Interviewer: An arginine sits right beside an aspartate on one helix of the target, a DUF2384 domain-containing protein from Sphingomonas. The binder facing it is an antibody Fv.

The target sequence is MAPATGKPMAGKRFSRFKPAMPREEAARQGVIAGAAWSVFQDRDAVMAFLNTHRDDLGGRPLDIAIASDDGLRTVRDVLATLPV

The starting Fv is VH: EVQLQESGPSLVKPSQTLSLTCSVTGDSITSDSWSWIRKFPGNKLEYMGYISRNGGATYHPSLKSRISITRDTSKNQYYLQLNSVTTEDTATYYCARGSGDYWGQGTSVTVSS VL: DIVLTQSPATLSVTPGDSVSLSCRASQSVGYVIHWYQQKSHESPRLLIKYDDDRVSGIPSRFSGSGSGTDFTLSINSVETEDFGMYFCQQDWSRPVTFGGGTKLEIK

Co-folded model of the target and the binder:
């Protein structure tokens, strides 16, 4: 599991096309990526889940999870109910 | 300002059900998640579980067989029900917003014959 | 369950001293460590979330650092209102768990 990307690392570089993620959002991204990994144990399945719009969430799971602590809890709860 | 207030009995007999209410003002209980946490004698904290804004509840595995967290959105309240209590359930019980930024004042519950 | 071990159990200091409170996890928790203060007869108060993100309104003398399994809450120049209990909490893996606390008391 990678560390939360919201923490500065020595030598981390910006691309002109990818601004740095706010610290809290990067931490929540790390949490949800790890939670999804523990369910799917397959990188493509994790990415598909996190990036595919869900009507029950009103958006992409990744976006919902990183936007707020409540969003993170909601997406974690959805993961807990998925058939694997 | 968000405020939470626990209410319920301060004394419960062993084998009975502990029922607590958290009254929330300053926020809608359907726009966040809401938790129950307890502090045992000796300052040990236990995260008991929470109810999500969609109404689903998640519980600590050690409590799952006897805990229920529910809500009444029209009263802006959520509830803890803990069945079959023993003296080991004696604690101060807190309700809190899921992020942990707002807590109630806590209510002391003693389980004793 | 992830066990969080806080040390020392009690830390006696004089106002103006700078202190560090340790929280060690039994396995990696990434950066998902939150710190709470609880004074006598009060509810817990969230100070730091996600290891080093100070909550709005918390004085800048409080800071967090660490990674993986080793985390530290630092208080620069302790003030009289800072005495009380400090707890770390992890929400990386369920169940959510708390450390046993460090009591910060006046020398």
């Amino acid at each position: 599991m990678a560390p939360a990307t919201g923490k500065p690392m020595a030598g981390k570089r910006f691309s002109r096309f990818k601004p740095a993620m706010p610290r809290e959002e990067a931490a929540r991204q790390g949490v949800i990526a790890g939670a999804a990994w523990s369910v799917f144990q397959d990188r493509d399945a994790v990415m598909a889940f996190l990036n595919t719009h869900r009507d029950d969430l009103g958006g992409r799971p990744l976006d919902i999870a990183i936007a707020s602590d409540d969003g993170l809890r909601t997406v974690r709860d959805v993961l807990a109910t998925l058939p694997v | 300002e968000v405020q939470l207030q626990e209410s319920g009995p301060s004394l419960v007999k062993p084998s009975q059900t502990l029922s607590l209410t958290c009254s929330v003002t300053g926020d809608s209980i359907t726009s966040d998640s809401w938790s129950w946490i307890r502090k045992f004698p000796g300052n040990k904290l236990e995260y008991m579980g929470y109810i999500s804004r969609n109404g689903g509840a998640t519980y600590h595995p050690s409590l799952k067989s006897r805990i229920s967290i529910t809500r009444d959105t029209s009263k802006n309240q959520y509830y803890l029900q803990l069945n079959s209590v023993t003296t080991e359930d004696t604690a101060t019980y807190y309700c809190a917003r899921g992020s942990g930024d707002y807590w109630g004042q806590g209510t002391s519950v003693t389980v004793s014959s | 369950d992830i066990v969080l071990t806080q040390s020392p159990a009690t830390l006696s200091v004089t106002p103006g001293d700078s202190v560090s409170l340790s929280c060690r996890a039994s396995q990696s928790v990434g950066y998902v460590i939150h710190w709470y203060q609880q004074k006598s007869h009060e509810s817990p108060r969230l100070l730091i979330k996600y290891d080093d993100d100070r909550v709005s309104g918390i004085p800048s003398r409080f800071s967090g650092s660490g990674s993986g399994t080793d985390f530290t809450l630092s208080i620069n120049s302790v003030e009289t209102e800072d005495f009380g209990m400090y707890f770390c909490q992890q929400d990386w893996s369920r169940p959510v768990t708390f450390g046993g606390g460090t009591k910060l008391e006046i020398k």

How does the antibody meet that arginine?

Designer: Light-chain CDR3 holds it, Arg76, while the heavy chain meets nearby Asp70, Arg73 and Asp77. Every structure and outcome here is computed, and none is measured. H: and L: mark the heavy and light chains, unprefixed residues are the target's, and numbering runs sequentially along each chain. Each variant is compared with the parent, the best design so far.

Interviewer: What happens with H:Arg53Lys/L:Asp91Glu?

Designer: It is inferior by the score. In the parent, H:Arg53 in CDR2 forms a salt bridge with Asp70, and L:Asp91 in CDR3 forms one with Arg76. Both swaps keep the charge, yet no reliable pose emerges, suggesting that reach or shape matters at one position or both.

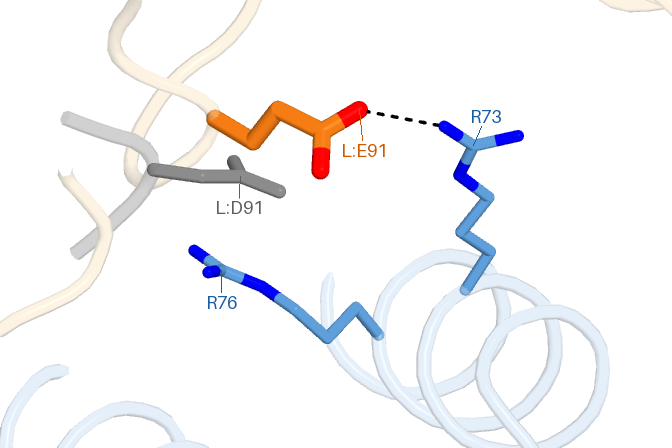
L:Asp91Glu near Arg73 and Arg76, with the old side chain gray, the new one orange and target residues blue. The close-ups each come from a single predicted structure, whose polar contacts are dashed; a bond that most other predictions lack is treated as absent in the text.

Interviewer: And L:Asp52Asn/L:Asp53Ile, in CDR2?

Designer: This pair is predicted to be advantageous and becomes the parent. L:Asp52 gives up salt bridges to Lys7 and Arg23, and the asparagine only grazes Arg23. L:Asp53 sits close to the like-charged Glu24, whereas isoleucine rests against Arg23 and Glu24. Relieving that repulsion may outweigh the lost bridges, though neither swap is isolated.

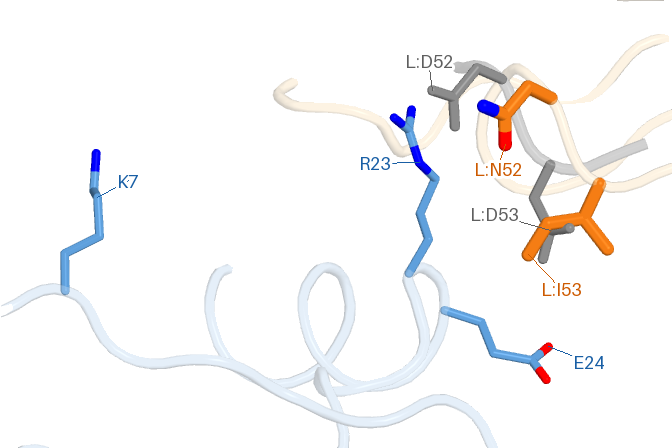
L:Asp52Asn/L:Asp53Ile with Lys7, Arg23 and Glu24.

Interviewer: What about H:Ser99Arg/L:Arg94Lys?

Designer: By the score, it is far inferior. In the parent's CDR3 loops, H:Ser99 lies against Asp69, and L:Arg94 pairs with Asp77 while leaning on Arg76. The variant has no dependable pose. Arginine may be too large for the serine's place, or lysine may not reproduce the pairing.

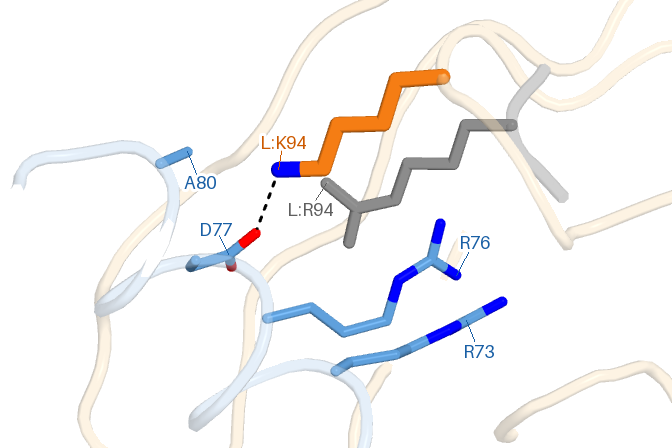
L:Arg94Lys among Arg73, Arg76, Asp77 and Ala80.

Interviewer: How does L:Asp91Met fare?

Designer: It is predicted to be severely damaging. Aspartate offers Arg76 a salt bridge and a backbone hydrogen bond; with methionine, the complex cannot be placed reliably. A long, neutral side chain probably suits these positively charged surroundings poorly.

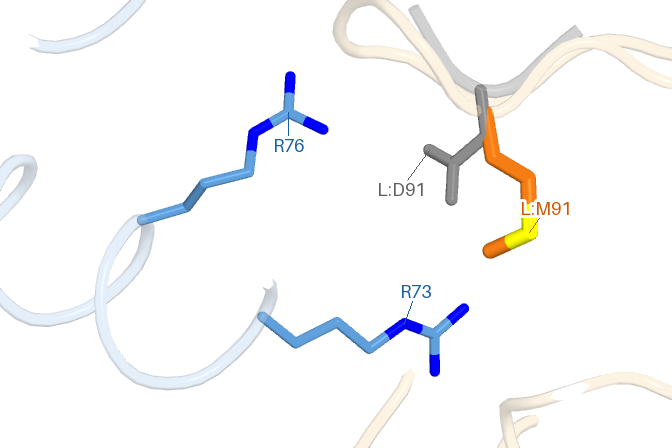
L:Asp91Met laid onto the parent's pose, beside Arg73 and Arg76.

Interviewer: What comes of H:Asp32Ser/H:Gly98Arg?

Designer: That variant is far inferior by the score, with no trustworthy pose. Serine removes a CDR1 negative charge near Asp70. But H:Gly98 in CDR3 hydrogen-bonds to Arg73 through its backbone, and arginine there would add bulk and like charge. That is the likelier cause, though unproven.

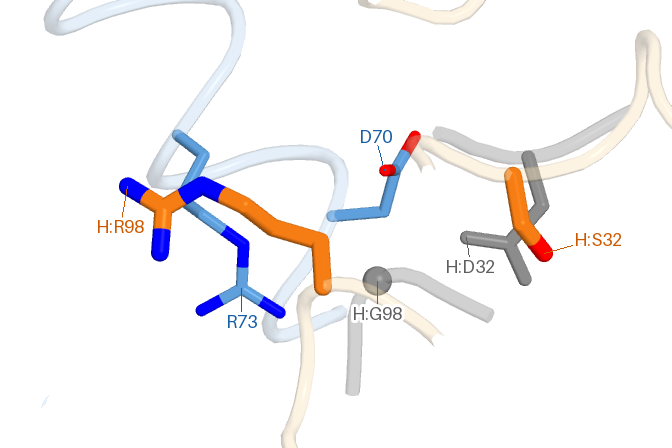
H:Asp32Ser/H:Gly98Arg with Asp70 and Arg73.

Interviewer: And L:Tyr31Phe/L:Ser93Asn?

Designer: It is superior by the score and takes over as parent. L:Tyr31 in CDR1 lies against Arg23, whereas phenylalanine settles on Ala27, Gly30 and Val31, a nonpolar patch suited to a plain aromatic ring. L:Ser93 in CDR3 only brushes Arg76, and asparagine makes no lasting contact. The ring's new seat is a plausible explanation, but the swaps come together.

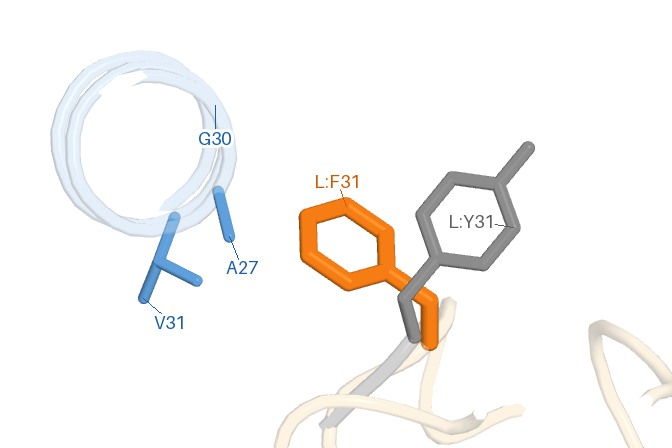
L:Tyr31Phe by Ala27, Gly30 and Val31, with the old binder laid onto the new pose.

Interviewer: What does H:Ser33Lys/L:Tyr50Phe do?

Designer: The pair is predicted to be very damaging. H:Ser33 in CDR1 hydrogen-bonds to Arg73 and, through its backbone, to Asp70. L:Tyr50 in CDR2 covers Ala27, Arg28 and Val31 and hydrogen-bonds to Asp69. Lysine brings positive charge toward Arg73, and phenylalanine lacks the hydroxyl; either could explain why no convincing pose remains.

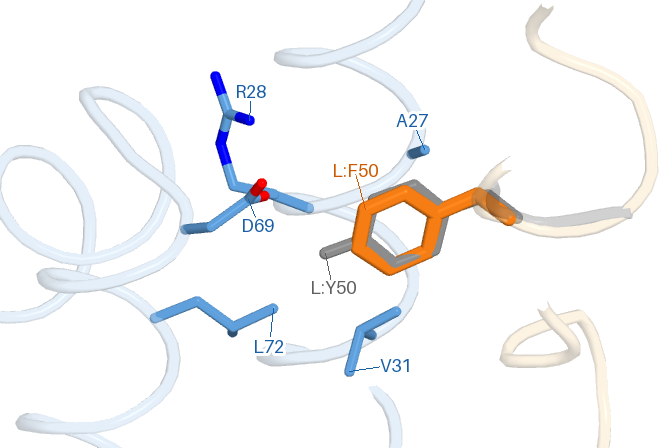
L:Tyr50Phe laid onto the parent's pose, with Ala27, Arg28, Val31, Asp69 and Leu72.

Interviewer: How about H:Arg53Pro?

Designer: By the score, it is inferior. Proline still touches Asp70 but cannot make arginine's salt bridge. Since lysine also appears in an inferior variant, this position may prefer arginine's particular reach and geometry.

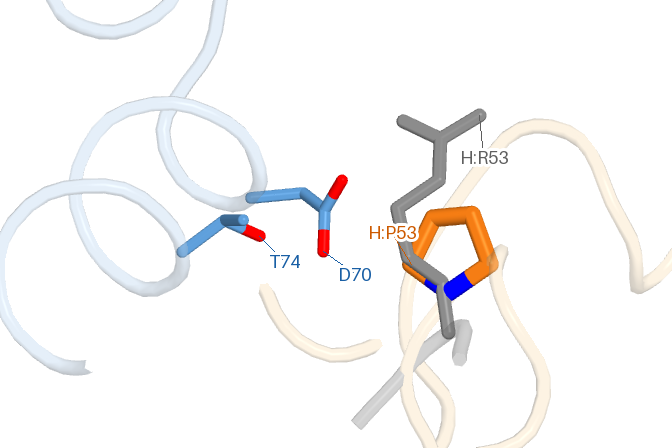
H:Arg53Pro near Asp70 and Thr74.

Interviewer: And L:Ile53Tyr/L:Trp92Ala?

Designer: Together they are predicted to be strongly damaging. Tyrosine keeps isoleucine's contacts with Arg23 and Glu24, though neighboring L:Asn52 loses a hydrogen bond to Arg23. In CDR3, alanine retains the backbone hydrogen bond to Arg76 but forfeits tryptophan's cover of Val31 and Gly34. Exposing that nonpolar surface is probably the larger cost.

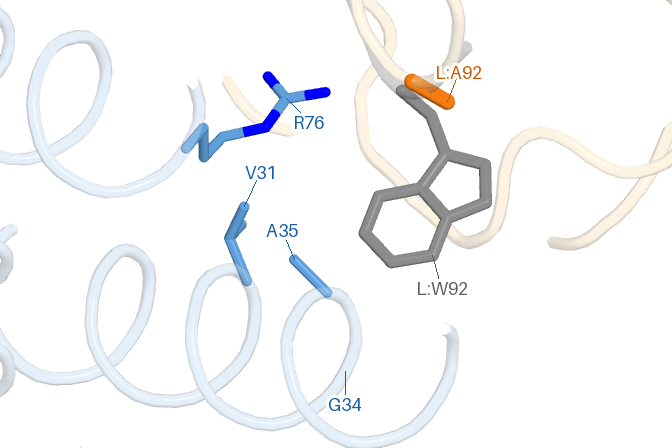
L:Trp92Ala with Val31, Gly34, Ala35 and Arg76.

Interviewer: What about L:Asp91Ile?

Designer: Far inferior by the score. Aspartate's hold on Arg76 gives way to an uncertain pose. As with methionine, a hydrophobic side chain seems ill suited here.

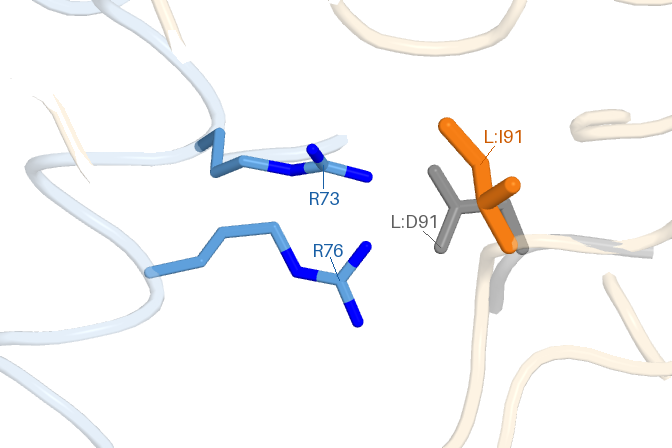
L:Asp91Ile laid onto the parent's pose, near Arg73 and Arg76.

Interviewer: How does L:Asp91Tyr/L:Trp92Tyr turn out?

Designer: This is predicted to be severely damaging, with no reliable pose. It changes both residues whose backbones bond to Arg76, removing the acid and shrinking the ring over Val31 and Gly34. Other swaps at L:Asp91 do comparable harm alone, so L:Trp92Tyr cannot be judged separately.

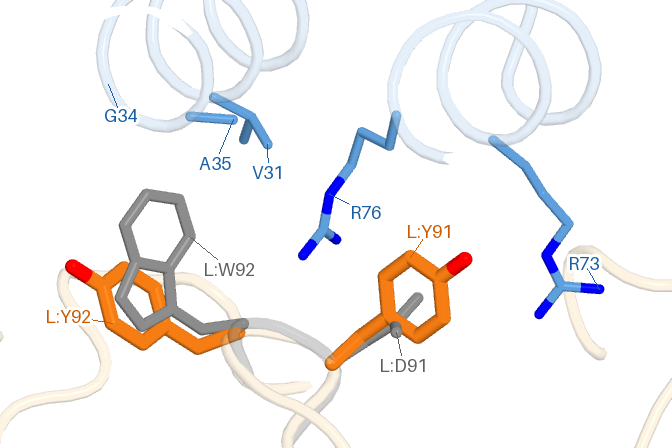
L:Asp91Tyr/L:Trp92Tyr laid onto the parent's pose, with Val31, Gly34, Ala35, Arg73 and Arg76.

Interviewer: And H:Gly98Asp/L:Phe31Ser?

Designer: The variant is inferior by the score. Where glycine now scarcely reaches Arg73, aspartate forms a salt bridge, but H:Ser33 and framework residue H:Tyr47 lose their hydrogen bonds to that arginine. Meanwhile, serine only skims Val31, abandoning the patch phenylalanine covers. The new charge pairing apparently cannot repay these losses.

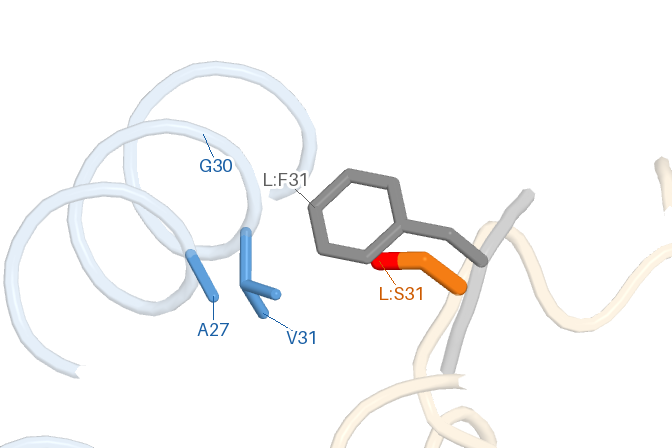
L:Phe31Ser by Ala27, Gly30 and Val31.

Interviewer: What happens with H:Ser33Trp/H:Gly98Trp?

Designer: It is predicted to be heavily damaging. The parent's small residues flank Arg73, with serine bonding to it and to Asp70. With tryptophans, no credible pose appears, plausibly because there is too little room.

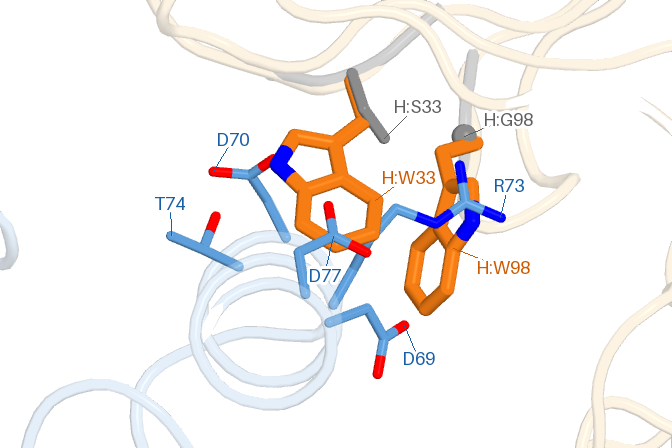
H:Ser33Trp/H:Gly98Trp laid onto the parent's pose, with Asp69, Asp70, Arg73, Thr74 and Asp77.

Interviewer: What about L:Phe31Tyr/L:Lys49Tyr?

Designer: By the score, it is far inferior. L:Tyr31 keeps the nonpolar patch, reaches Lys7 and adds hydrogen bonds to the backbone of Ala27 and Val31. Framework residue L:Lys49, however, has salt bridges to Glu24 and Asp69, while its replacement merely rests on Glu24. H:Ser33 also loses its backbone bond to Asp70. Losing the lysine is the likelier culprit, since earlier parents accommodate L:Tyr31.

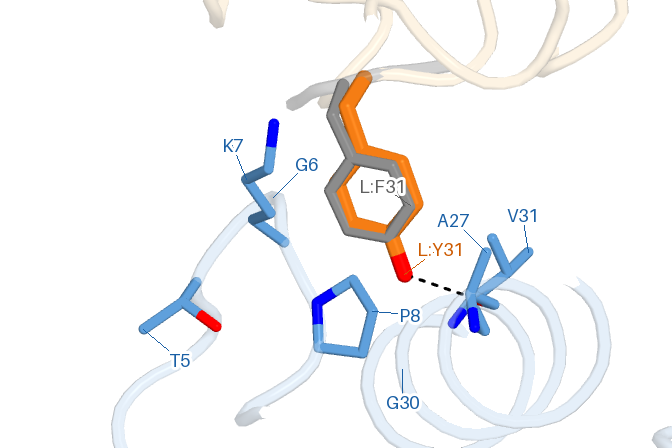
L:Phe31Tyr with Thr5, Gly6, Lys7, Pro8, Ala27, Gly30 and Val31.

Interviewer: And H:Asp32Phe/H:Tyr50Leu?

Designer: These swaps are predicted to be damaging. Phenylalanine keeps contact with Asp70 without aspartate's repulsion. In CDR2, though, H:Tyr50 spans Arg73 and Asp77 and hydrogen-bonds to the latter, while leucine touches only Arg73. That arginine also trades its bonds with H:Ser33 and H:Tyr47 for H:Ser99 and L:Asp91. The tyrosine may help organize this polar cluster.

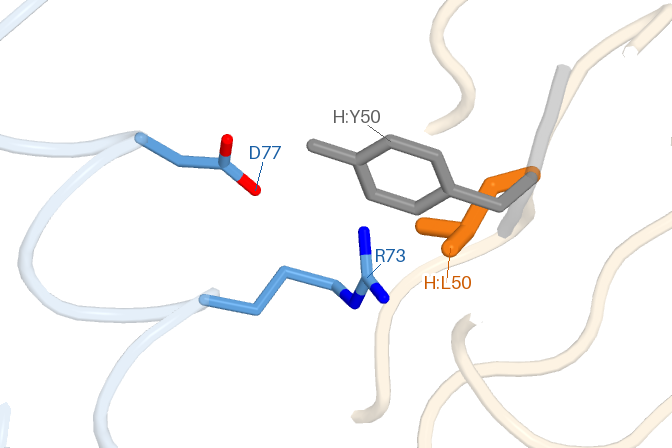
H:Tyr50Leu with Arg73 and Asp77.

Interviewer: How does L:Arg94Phe do?

Designer: It is far inferior by the score. Phenylalanine removes a like charge near Arg76 but cannot form the salt bridge to Asp77, and the pose becomes unreliable. With the lysine-bearing variant also faring badly, arginine itself seems preferred.

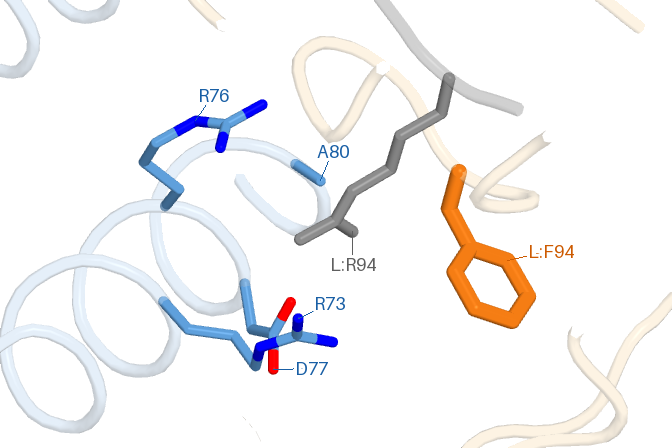
L:Arg94Phe laid onto the parent's pose, among Arg73, Arg76, Asp77 and Ala80.

Interviewer: What of L:Ile53Leu/L:Arg54Lys?

Designer: The pair is predicted to be tolerated, about level with the parent, which stays. Leucine meets Arg23 and Glu24 as isoleucine does, and neither arginine nor lysine at the next CDR2 position keeps a stable target contact.

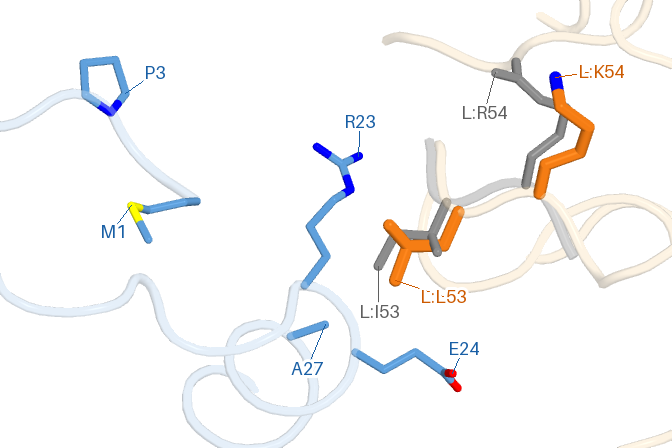
L:Ile53Leu/L:Arg54Lys with Met1, Pro3, Arg23, Glu24 and Ala27.

Interviewer: And L:Gly30Tyr?

Designer: It is far superior by the score and becomes the parent. This CDR1 glycine has no consistent target contact, while tyrosine reaches Ala2 in the N-terminal loop, presumably extending the nonpolar interface. L:Asp91 loses its salt bridge to Arg76, so the contacts explain the size of the gain only partly.

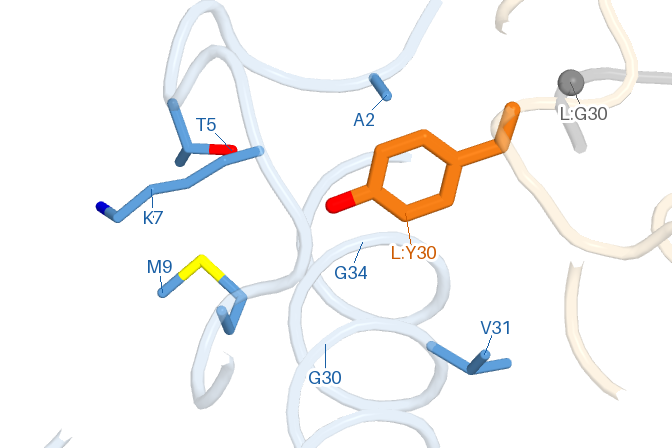
L:Gly30Tyr with Ala2, Thr5, Lys7, Met9, Gly30, Val31 and Gly34.

Interviewer: Which design is best overall?

Designer: That one, carrying L:Gly30Tyr/L:Tyr31Phe/L:Asp52Asn/L:Asp53Ile/L:Ser93Asn with the heavy chain unchanged. It is far superior to the start by the score, and its interface is predicted with confidence.

Its sequence is VH: EVQLQESGPSLVKPSQTLSLTCSVTGDSITSDSWSWIRKFPGNKLEYMGYISRNGGATYHPSLKSRISITRDTSKNQYYLQLNSVTTEDTATYYCARGSGDYWGQGTSVTVSS VL: DIVLTQSPATLSVTPGDSVSLSCRASQSVYFVIHWYQQKSHESPRLLIKYDNIRVSGIPSRFSGSGSGTDFTLSINSVETEDFGMYFCQQDWNRPVTFGGGTKLEIK

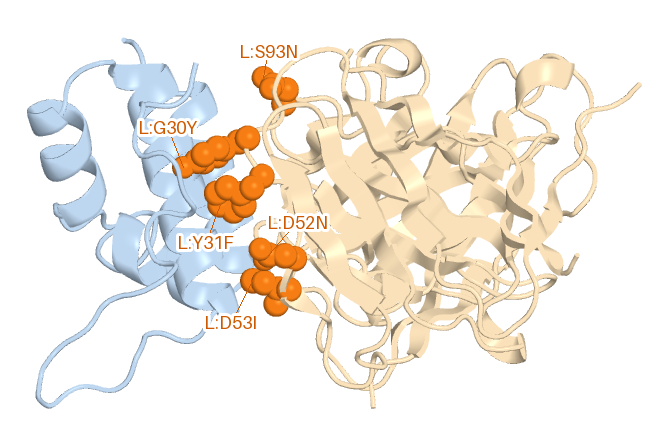
The whole final complex, with the target pale blue, the binder pale orange and side chains that differ from the start as orange spheres.

Interviewer: So what does this target want from a binder?

Designer: The predictions favor aromatic cover on the nonpolar side: L:Phe31, L:Tyr50 and L:Trp92 around Val31, plus L:Tyr30 reaching Ala2. Beside Arg23 and Glu24, they favor neutral L:Asn52 and an aliphatic L:Ile53 or L:Leu53.

On the charged side, they favor H:Arg53 for Asp70, L:Arg94 and H:Tyr50 for Asp77, and L:Lys49 for Glu24 and Asp69. Arg73 seems best served by hydrogen bonds from H:Ser33 and H:Tyr47. L:Asp91 is favored beside Arg76 even though only its backbone bond persists, so its small size and polarity may matter as well as its charge.

The predictions argue against hydrophobic replacements for L:Asp91 or L:Arg94. From paired swaps, and so less certainly, they also discourage bulk at H:Ser33, H:Gly98 and H:Ser99, shrinking the aromatics over Val31, and placing an acid next to Glu24.